# Fitting a nanobody to the strands and helices of SsgA

How can one binder cover a greasy helix, pair with an exposed strand and accommodate the acidic side chains nearby? That was the problem posed by this site on SsgA, a sporulation protein from actinomycetes.

The target sequence: MESIRTAERELPVRLVLSFAASVSVPMRLHYAAHDPYAVRATFSPLGRQGTVEWVFSREVLAEGMTAHAGHGDIRVWPGVGAARDVLYIALSSPAGSALIEASLQDVRLFLDESQSVVPLGGESRQFDLDTEVAHLLAGG

The starting nanobody: QLQLVESGGGLVQAGGSLRLSCTASGSWLSMGWFRQGPGKEREFVAYITWYGSSTYYADSVKGRFTISRDNAKNTLYLQMNSLKSEDTAVYYCAARAAGYGARAVWGKGTRVTVSS

A model of the two together, with the target as the first chain:
């Protein structure tokens, strides 16, 4: 069994319920060298029970730090003015949409930690095509 | 809820060309083309990452096939040149979905027949 290099960071985020209501939930971000293009976010509003996992492109998350990024179900963009310390993450699913407000600084720290595992732009050196193809074929 | 729809299959003479399209209705991390010939198992053809800076090909198609994407249209392409009878297959688009859970999503396929 080979060692897996990873980065993790847990941070509180605000889940926006309406223009006047939000709730704070923990979000855990995880990055691993063996899956170099992906970031995993898990949300646990009742501790370990009811966790929800979302997978983001690391590049989309990084681009979202400075501009609107993403396509389809996942969009990321930074706040402006009074909200310049906030990173917005919009998620869509068949059950509905959610808007998440995260500390831009906390997400930046996570991205920096992930880059010490695998630099942005260096992902292809870690990517194992044969393993990825096997996983796709086994899932299909 | 990513869905993939292939198009562009058809009948073509050996030595000819054909371009397949796969339109995605959602977020993805990586996408590729696979094929299944008559009486054969499904096999890898080509693969591309989100930015398109990393492309990968099966040895049997290198130099003849080119994978590309148009992120504005959320569409993946496979340009197939110098087609041979052994390229006859149902071609499938597959993706690793972004969003909740990391799982494979497959299209229904588009048939390519290469006549000699």
């Amino acid at each position: 069994m080979e060692s897996i290099r990873t980065a993790e960071r847990e941070l509180p985020v605000r889940l926006v319920l309406s223009f006047a209501a939000s709730v704070s939930v923990p979000m855990r971000l995880h990055y691993a060298a063996h899956d170099p293009y992906a970031v995993r976010a898990t949300f646990s509003p009742l501790g370990r029970q009811g966790t929800v996992e979302w997978v983001f492109s690391r590049e989309v998350l990084a681009e979202g730090m400075t501009a609107h990024a993403g396509h389809g179900d996942i969009r990321v963009w930074p706040g402006v003015g009074a909200a310049r310390d906030v990173l917005y993450i919009a998620l869509s699913s068949p059950a509905g949409s959610a808007l998440i407000e995260a500390s831009l600084q906390d997400v930046r720290l996570f991205l920096d930690e992930s880059q010490s595992v695998v630099p942005l732009g260096g992902e292809s050196r870690q990517f194992d095509l044969d393993t990825e193809v096997a996983h796709l074929l086994a899932g299909g | 809820q990513l869905q993939l729809v292939e198009s562009g299959g058809g009948l073509v003479q050996a030595g000819g060309s054909l371009r397949l399209s796969c339109t995605a209705s959602g977020s993805w991390l990586s996408m590729g083309w696979f094929r299944q010939g008559p009486g054969k198992e499904r096999e890898f053809v080509a693969y591309i990452t989100w930015y398109g800076s990393s492309t990968y090909y099966a040895d049997s198609v290198k130099g003849r096939f080119t994978i590309s994407r148009d992120n504005a249209k959320n569409t993946l392409y496979l340009q197939m040149n110098s087609l041979k009878s052994e390229d006859t297959a149902v071609y499938y688009c597959a993706a690793r979905a972004a969003g909740y859970g990391a799982r494979a999503v497959w299209g229904k396929g588009t048939r390519v027949t290469v006549s000699s």

Both the structures and the binding outcomes drawn from them were computed, not measured. Residues were numbered sequentially along each chain, without an antibody scheme.

At the outset, binder Phe34, Phe44 and Trp106 covered a hydrophobic target surface including Leu129, Val133, Leu136 and Leu137. Binder Gly99 and Gly101 paired their backbones with target Val55 and Glu53, while binder Arg96 formed a salt bridge with target Asp35. Each step made substitutions in the best binder so far, which we will call the parent.

## The strand edge and the acidic rim

In step 1, the predicted outcome of p.Thr49Arg + p.Tyr51Gly + p.Tyr100Pro for target engagement was essentially no change. Binder Arg49 added a hydrogen bond to target Tyr37, Gly51 gave up the one to target Glu59, and Pro100 still rested against target Trp54. Gains and losses may have cancelled, and the parent stayed.

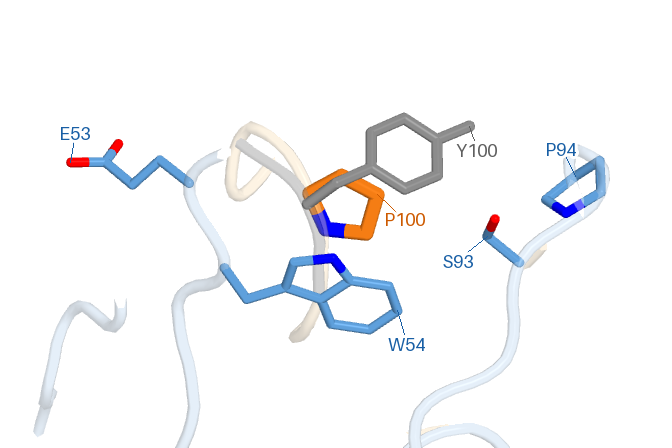
The site of p.Tyr100Pro, with the old side chain gray, the new one orange, and target Glu53, Trp54 and Pro94 blue. These views use one predicted model apiece and draw its polar contacts as dashes; some don't hold up in repeat predictions, and the text doesn't count them.

After p.Tyr51Val + p.Tyr100Asn, in step 2, the modelled interface was plausibly more stable. Binder Val51 lacked the hydrogen bond to target Glu59 but touched both that residue and target Tyr37, while Asn100 maintained contact with target Trp54. Neither ring seemed necessary, although the credit could not be divided. This variant became the parent.

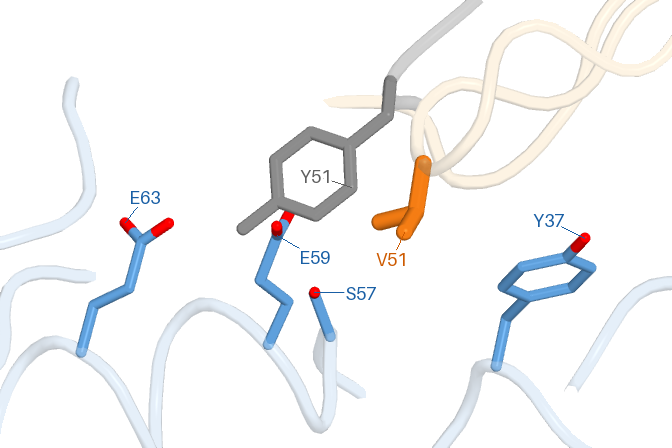
The substitution p.Tyr51Val beside target Tyr37, Ser57 and Glu59.

## The terminal helix and its neighbours

For this binder, step 3's p.Tyr47Lys + p.Ala95Phe was predicted to hinder binding severely. Binder Tyr47 had lain against target Phe127, Leu129, Glu132 and Leu136, while Ala95 only grazed target Leu136. The variant could not be placed reliably, leaving no new contacts to interpret, and it was dropped.

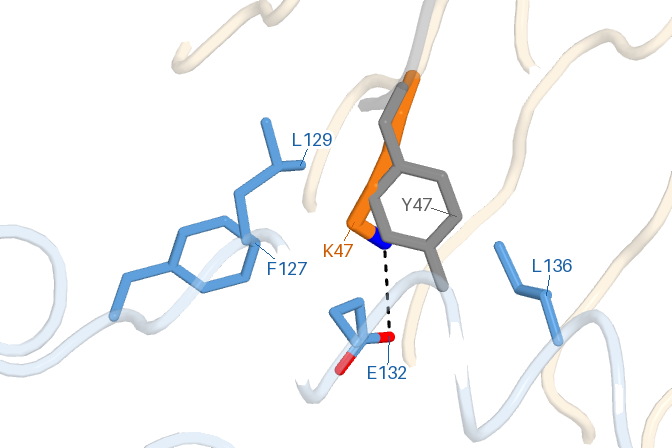
The substitution p.Tyr47Lys with target Phe127, Leu129, Glu132 and Leu136.

The p.Ala104Ile variant of step 4 was expected to bind less strongly than the parent. Isoleucine added target His135 to alanine's contacts with target Leu136 and Gly139. However, binder Trp106 lost its packing and hydrogen bond with target Leu136, and binder Phe34 left target Val133. The extra bulk probably disturbed the surrounding fit, and alanine stayed.

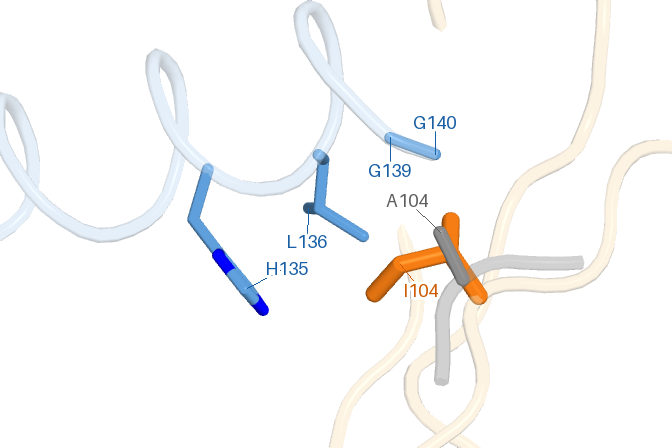
The substitution p.Ala104Ile near target His135, Leu136 and Gly139.

Step 5 set p.Ala98Phe + p.Ala102Gly + p.Arg103Thr against the parent, and predicted binding heavily favored the parent. Binder Phe98 reached target Val55, Phe56, Ser57 and Ile74, while positions 102 and 103 made little or no contact before or after. Binder Asn100 lost target Trp54, and Gln1 lost target Pro94. Perhaps the substitutions together reshaped the binding loop.

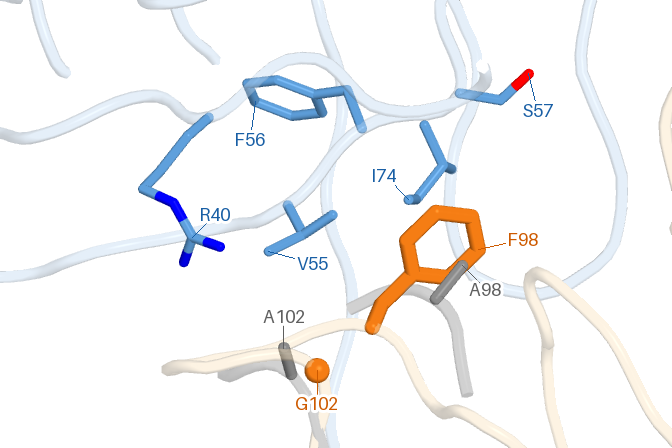
The substitutions p.Ala98Phe + p.Ala102Gly with target Arg40, Val55, Phe56 and Ile74.

In step 6, the computed outcome of p.Val51Ile for engagement was a loss. Isoleucine kept target Glu59 but no longer met target Tyr37, and binder Ser30 lost its hydrogen bond to target Glu132. Even one extra carbon may have been awkward at this polar edge, and valine remained.

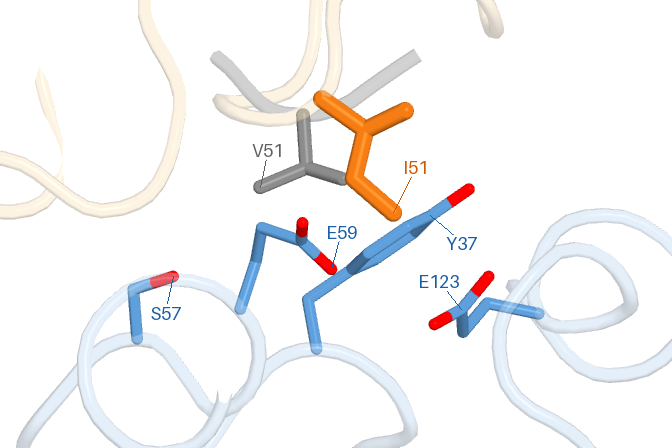
The substitution p.Val51Ile among target Tyr37, Ser57 and Glu59.

With p.Ala95Phe alone, in step 7, the predicted interface was plausibly far less stable. The ring merely brushed target Leu136, as alanine had, while binder Gln1 lost target Pro94 and binder Ser30 lost its bond to target Glu132. Those changes hardly explained so large a drop; crowding within the nanobody was one possibility. This rejected substitution might also have sufficed to spoil step 3.

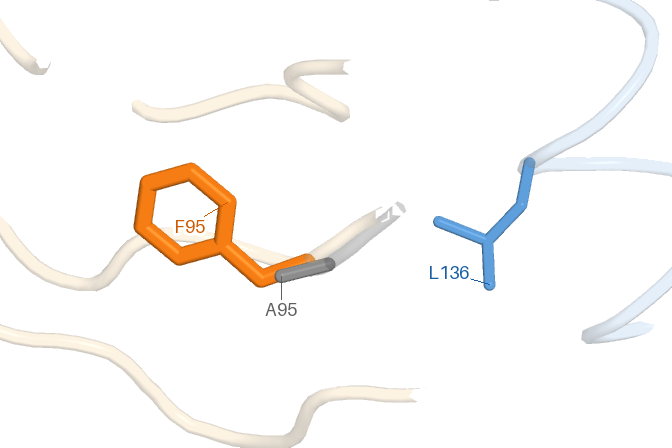
The substitution p.Ala95Phe beside target Leu136.

In step 8, p.Tyr47Leu was predicted to help binding. Of tyrosine's partners, leucine retained only target Phe127, giving up even the hydrogen bond to target Glu132. But look at the rest of the binder: Ser30 now packed against target Glu132, Arg96 against target His135, and Ala102 against target Val55. The smaller side chain may have let the surfaces settle together, and it was carried forward.

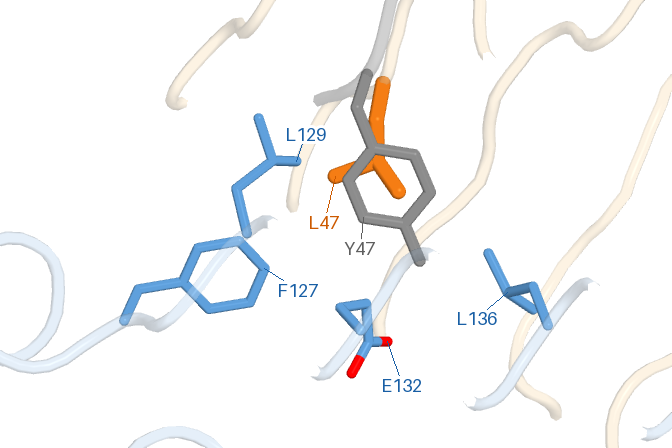
The substitution p.Tyr47Leu facing target Phe127, Leu129, Glu132 and Leu136.

## Backbone pairing and the flanking side chains

Step 9's variant, p.Leu29Asn + p.Gly101Glu + p.Ala102Leu, was expected to bind much less strongly than the parent. Binder Asn29 only skimmed target Ser57, where leucine had packed. Binder Glu101 lost glycine's backbone bond to target Glu53, while Leu102 still met target Val55. Poorer packing or repulsion between the glutamates could have contributed, and none of these substitutions was kept.

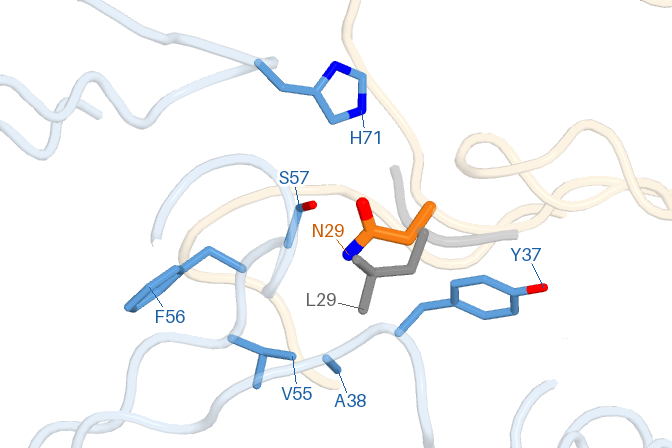
The substitution p.Leu29Asn near target Phe56, Ser57 and His71.

In step 10, p.Val51Leu + p.Asn100Gly versus the parent gave the parent a large advantage in predicted binding. Binder Leu51 lost target Tyr37, Gly100 scarcely reached target Trp54, and Gly101 no longer paired with target Glu53. Another glycine may have made the loop too flexible, a cost that new contacts elsewhere did not appear to repay.

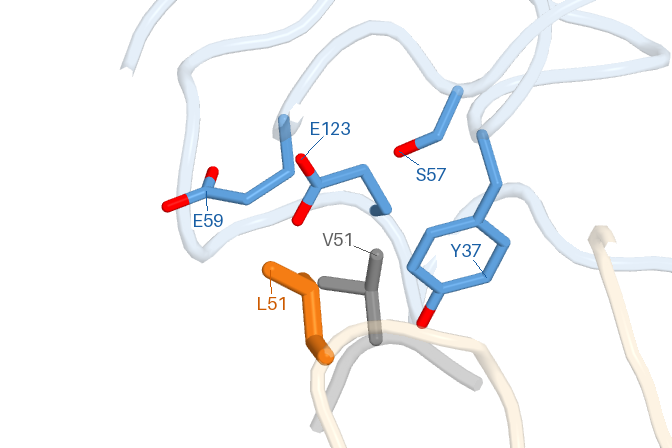
The substitution p.Val51Leu with target Tyr37, Ser57 and Glu59.

The predicted result of p.Ser30Gly + p.Tyr56Arg + p.Asn100His, step 11, was a large loss of engagement. In the parent, these positions had contacted target Glu132, the Phe127 and Leu129 patch, and Trp54, respectively. No dependable arrangement emerged for this discarded variant, so the cost of putting a charge on that hydrophobic patch remained a guess.

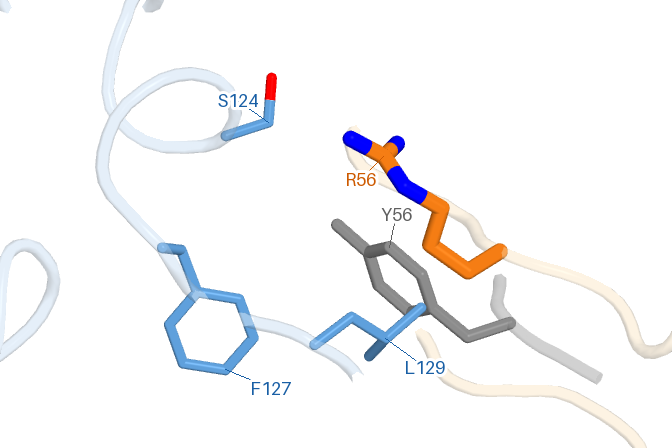
The substitution p.Tyr56Arg beside target Ser124, Phe127 and Leu129.

After step 12's p.Ser54Lys + p.Gly99Asp + p.Ala102Leu, the modelled interface was plausibly much less stable. Binder Lys54 reached target Ser124, and Leu102 kept target Val55. Binder Asp99 preserved the backbone bond to that valine but brought its negative charge close to target Asp73, while Gly101 lost its pairing. Repulsion was a reasonable suspect, and the parent stood.

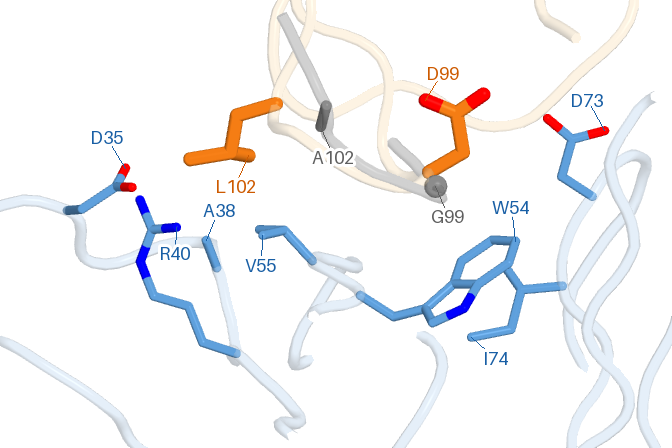
The substitutions p.Gly99Asp + p.Ala102Leu with target Trp54, Val55 and Asp73.

In step 13, p.Leu47Ile + p.Arg96Lys + p.Gly99Leu was computed to hinder binding greatly. Binder Lys96 preserved the salt bridges to target Asp35 and Glu132, but Ile47 lost target Phe127. Binder Leu99 exchanged its backbone bond to target Val55 for packing nearby, and Gly101 also came unpaired. Side-chain contact seemed a poor replacement for strand pairing, though no single cause was isolated. The variant was set aside.

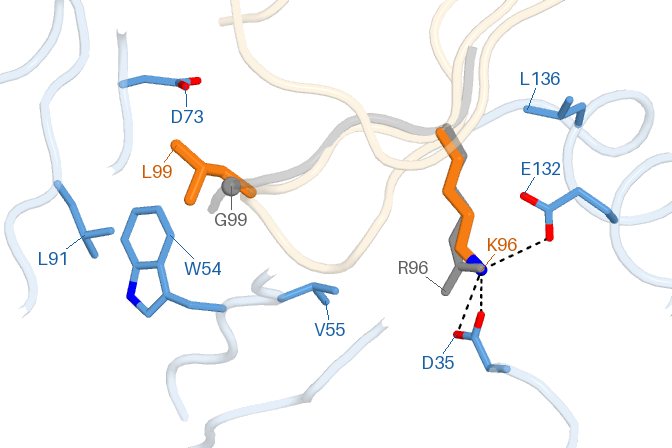
The substitutions p.Arg96Lys + p.Gly99Leu among target Asp35, Val55, Asp73 and Glu132.

## Around target Tyr37 and Phe127

The p.Leu29Phe + p.Tyr56Gly variant of step 14 was predicted to bind far more weakly than the parent, which stayed. Binder Phe29 spread across target Tyr37, Ala38 and Val55 through Ser57, but Gly56 surrendered the packing against target Phe127 and Leu129. Binder Arg42 and Trp106 also lost packing against the target helix. Uncovering those hydrophobic surfaces may have outweighed anything the new ring offered.

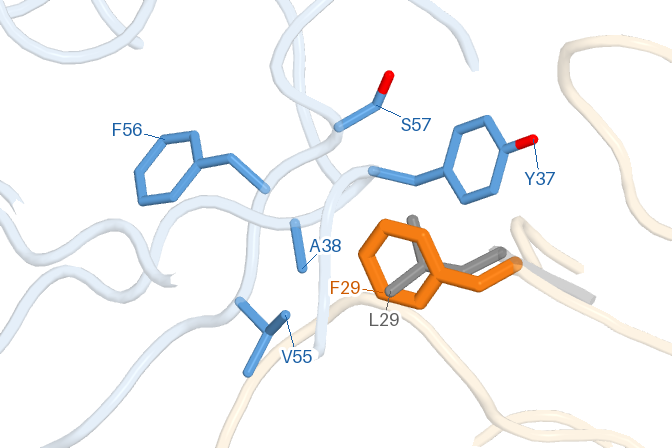
The substitution p.Leu29Phe near target Tyr37, Ala38, Val55, Phe56 and Ser57.

Step 15 compared p.Tyr56Gly + p.Asn100Gly + p.Ala104Val with the parent, and the advantage in computed binding lay with the parent. The new glycines largely released their target partners, although Val104 added target His135. As in step 14, binder Arg42 slipped off target Leu137 and Trp106 off target Leu136, suggesting that binder Tyr56 helped seat this whole face.

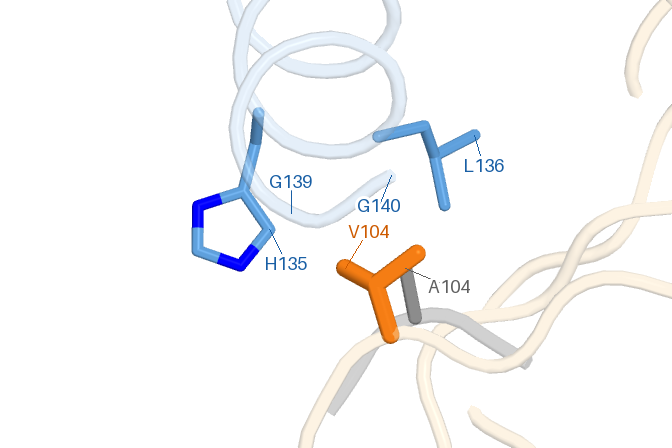
The substitution p.Ala104Val beside target His135, Leu136 and Gly139.

For p.Ser27Asp + p.Leu29Asp + p.Arg96Leu, in step 16, the expected outcome for engagement was a steep loss. Binder Ser27 had bonded to the backbone of target His71, Leu29 had touched target Ser57, and Arg96 had paired with target Asp35 and Glu132. The variant found no trustworthy placement and was dropped. Adding acids while removing a positive charge probably suited this acidic site poorly.

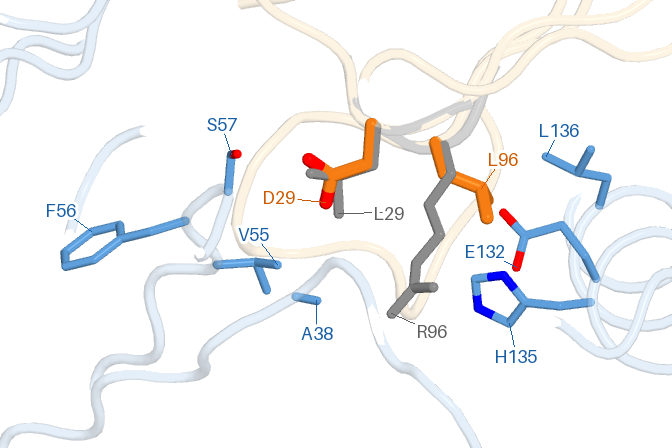
The substitutions p.Arg96Leu + p.Leu29Asp, overlaid on the parent's pose, with target Phe56, Ser57, Glu132 and His135.

After p.Ser30Asn + p.Thr49Met + p.Val51Asn, in step 17, the predicted interface was plausibly more stable. Binder Asn30 kept the hydrogen bond to target Glu132, Met49 kept target Tyr37 and Phe127, and Asn51 retained only target Glu59. Binder Leu29 gained target Ala38 and Phe56, and Ser27 bonded to the backbone of target Ile74, although Gly101 came unpaired and Arg96 left target His135. Better seating around binder Leu29 may have explained the gain. All three substitutions were kept, with none singled out.

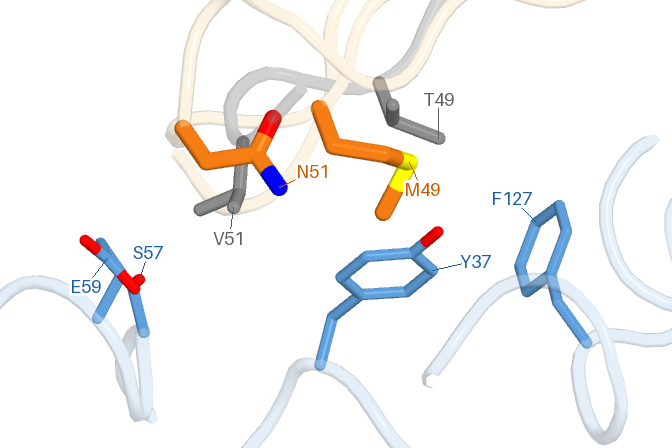
The substitutions p.Val51Asn + p.Thr49Met with target Tyr37, Ser57, Glu59 and Phe127.

## The whole interface

That variant ranked best in the series, with a confidently modelled interface and far better predicted binding than the start. It carried p.Ser30Asn + p.Tyr47Leu + p.Thr49Met + p.Tyr51Asn + p.Tyr100Asn.

Its sequence: QLQLVESGGGLVQAGGSLRLSCTASGSWLNMGWFRQGPGKEREFVALIMWNGSSTYYADSVKGRFTISRDNAKNTLYLQMNSLKSEDTAVYYCAARAAGNGARAVWGKGTRVTVSS

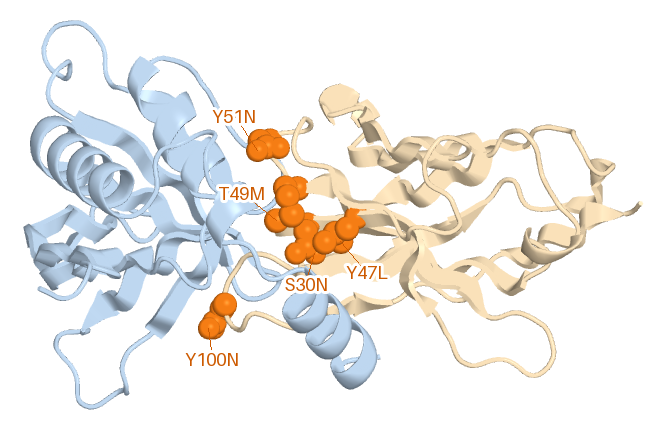
The whole final complex, with the target pale blue, the binder pale orange, and side chains differing from the start as orange spheres.

So what did this target want? The predictions favored hydrophobic cover for its terminal helix, supplied by binder Phe34, Phe44 and Trp106, although these were never varied. Around target Phe127, they favored binder Tyr56, leucine over tyrosine at 47 and, in combination, Met49. Across the strand, the best binder used Leu29 for packing and Gly99 for backbone pairing.

For the polar surroundings, the favored binder offered a positive Arg96 to target Asp35, hydrogen bonds from Ser27 and Asn30, and compact side chains at 51 and 100. Neither contact between binder position 51 and target Tyr37 nor the binder Gly101 backbone bond appeared indispensable.

The predictions argued most directly against extra bulk at binder positions 95 and 104, and against isoleucine at 51. Less certainly, because the substitutions came in groups, they discouraged new acids near target carboxylates and glycine at 56 or 100. Throughout, a side chain's own contacts were a poorer guide to predicted binding than the fit of the whole interface.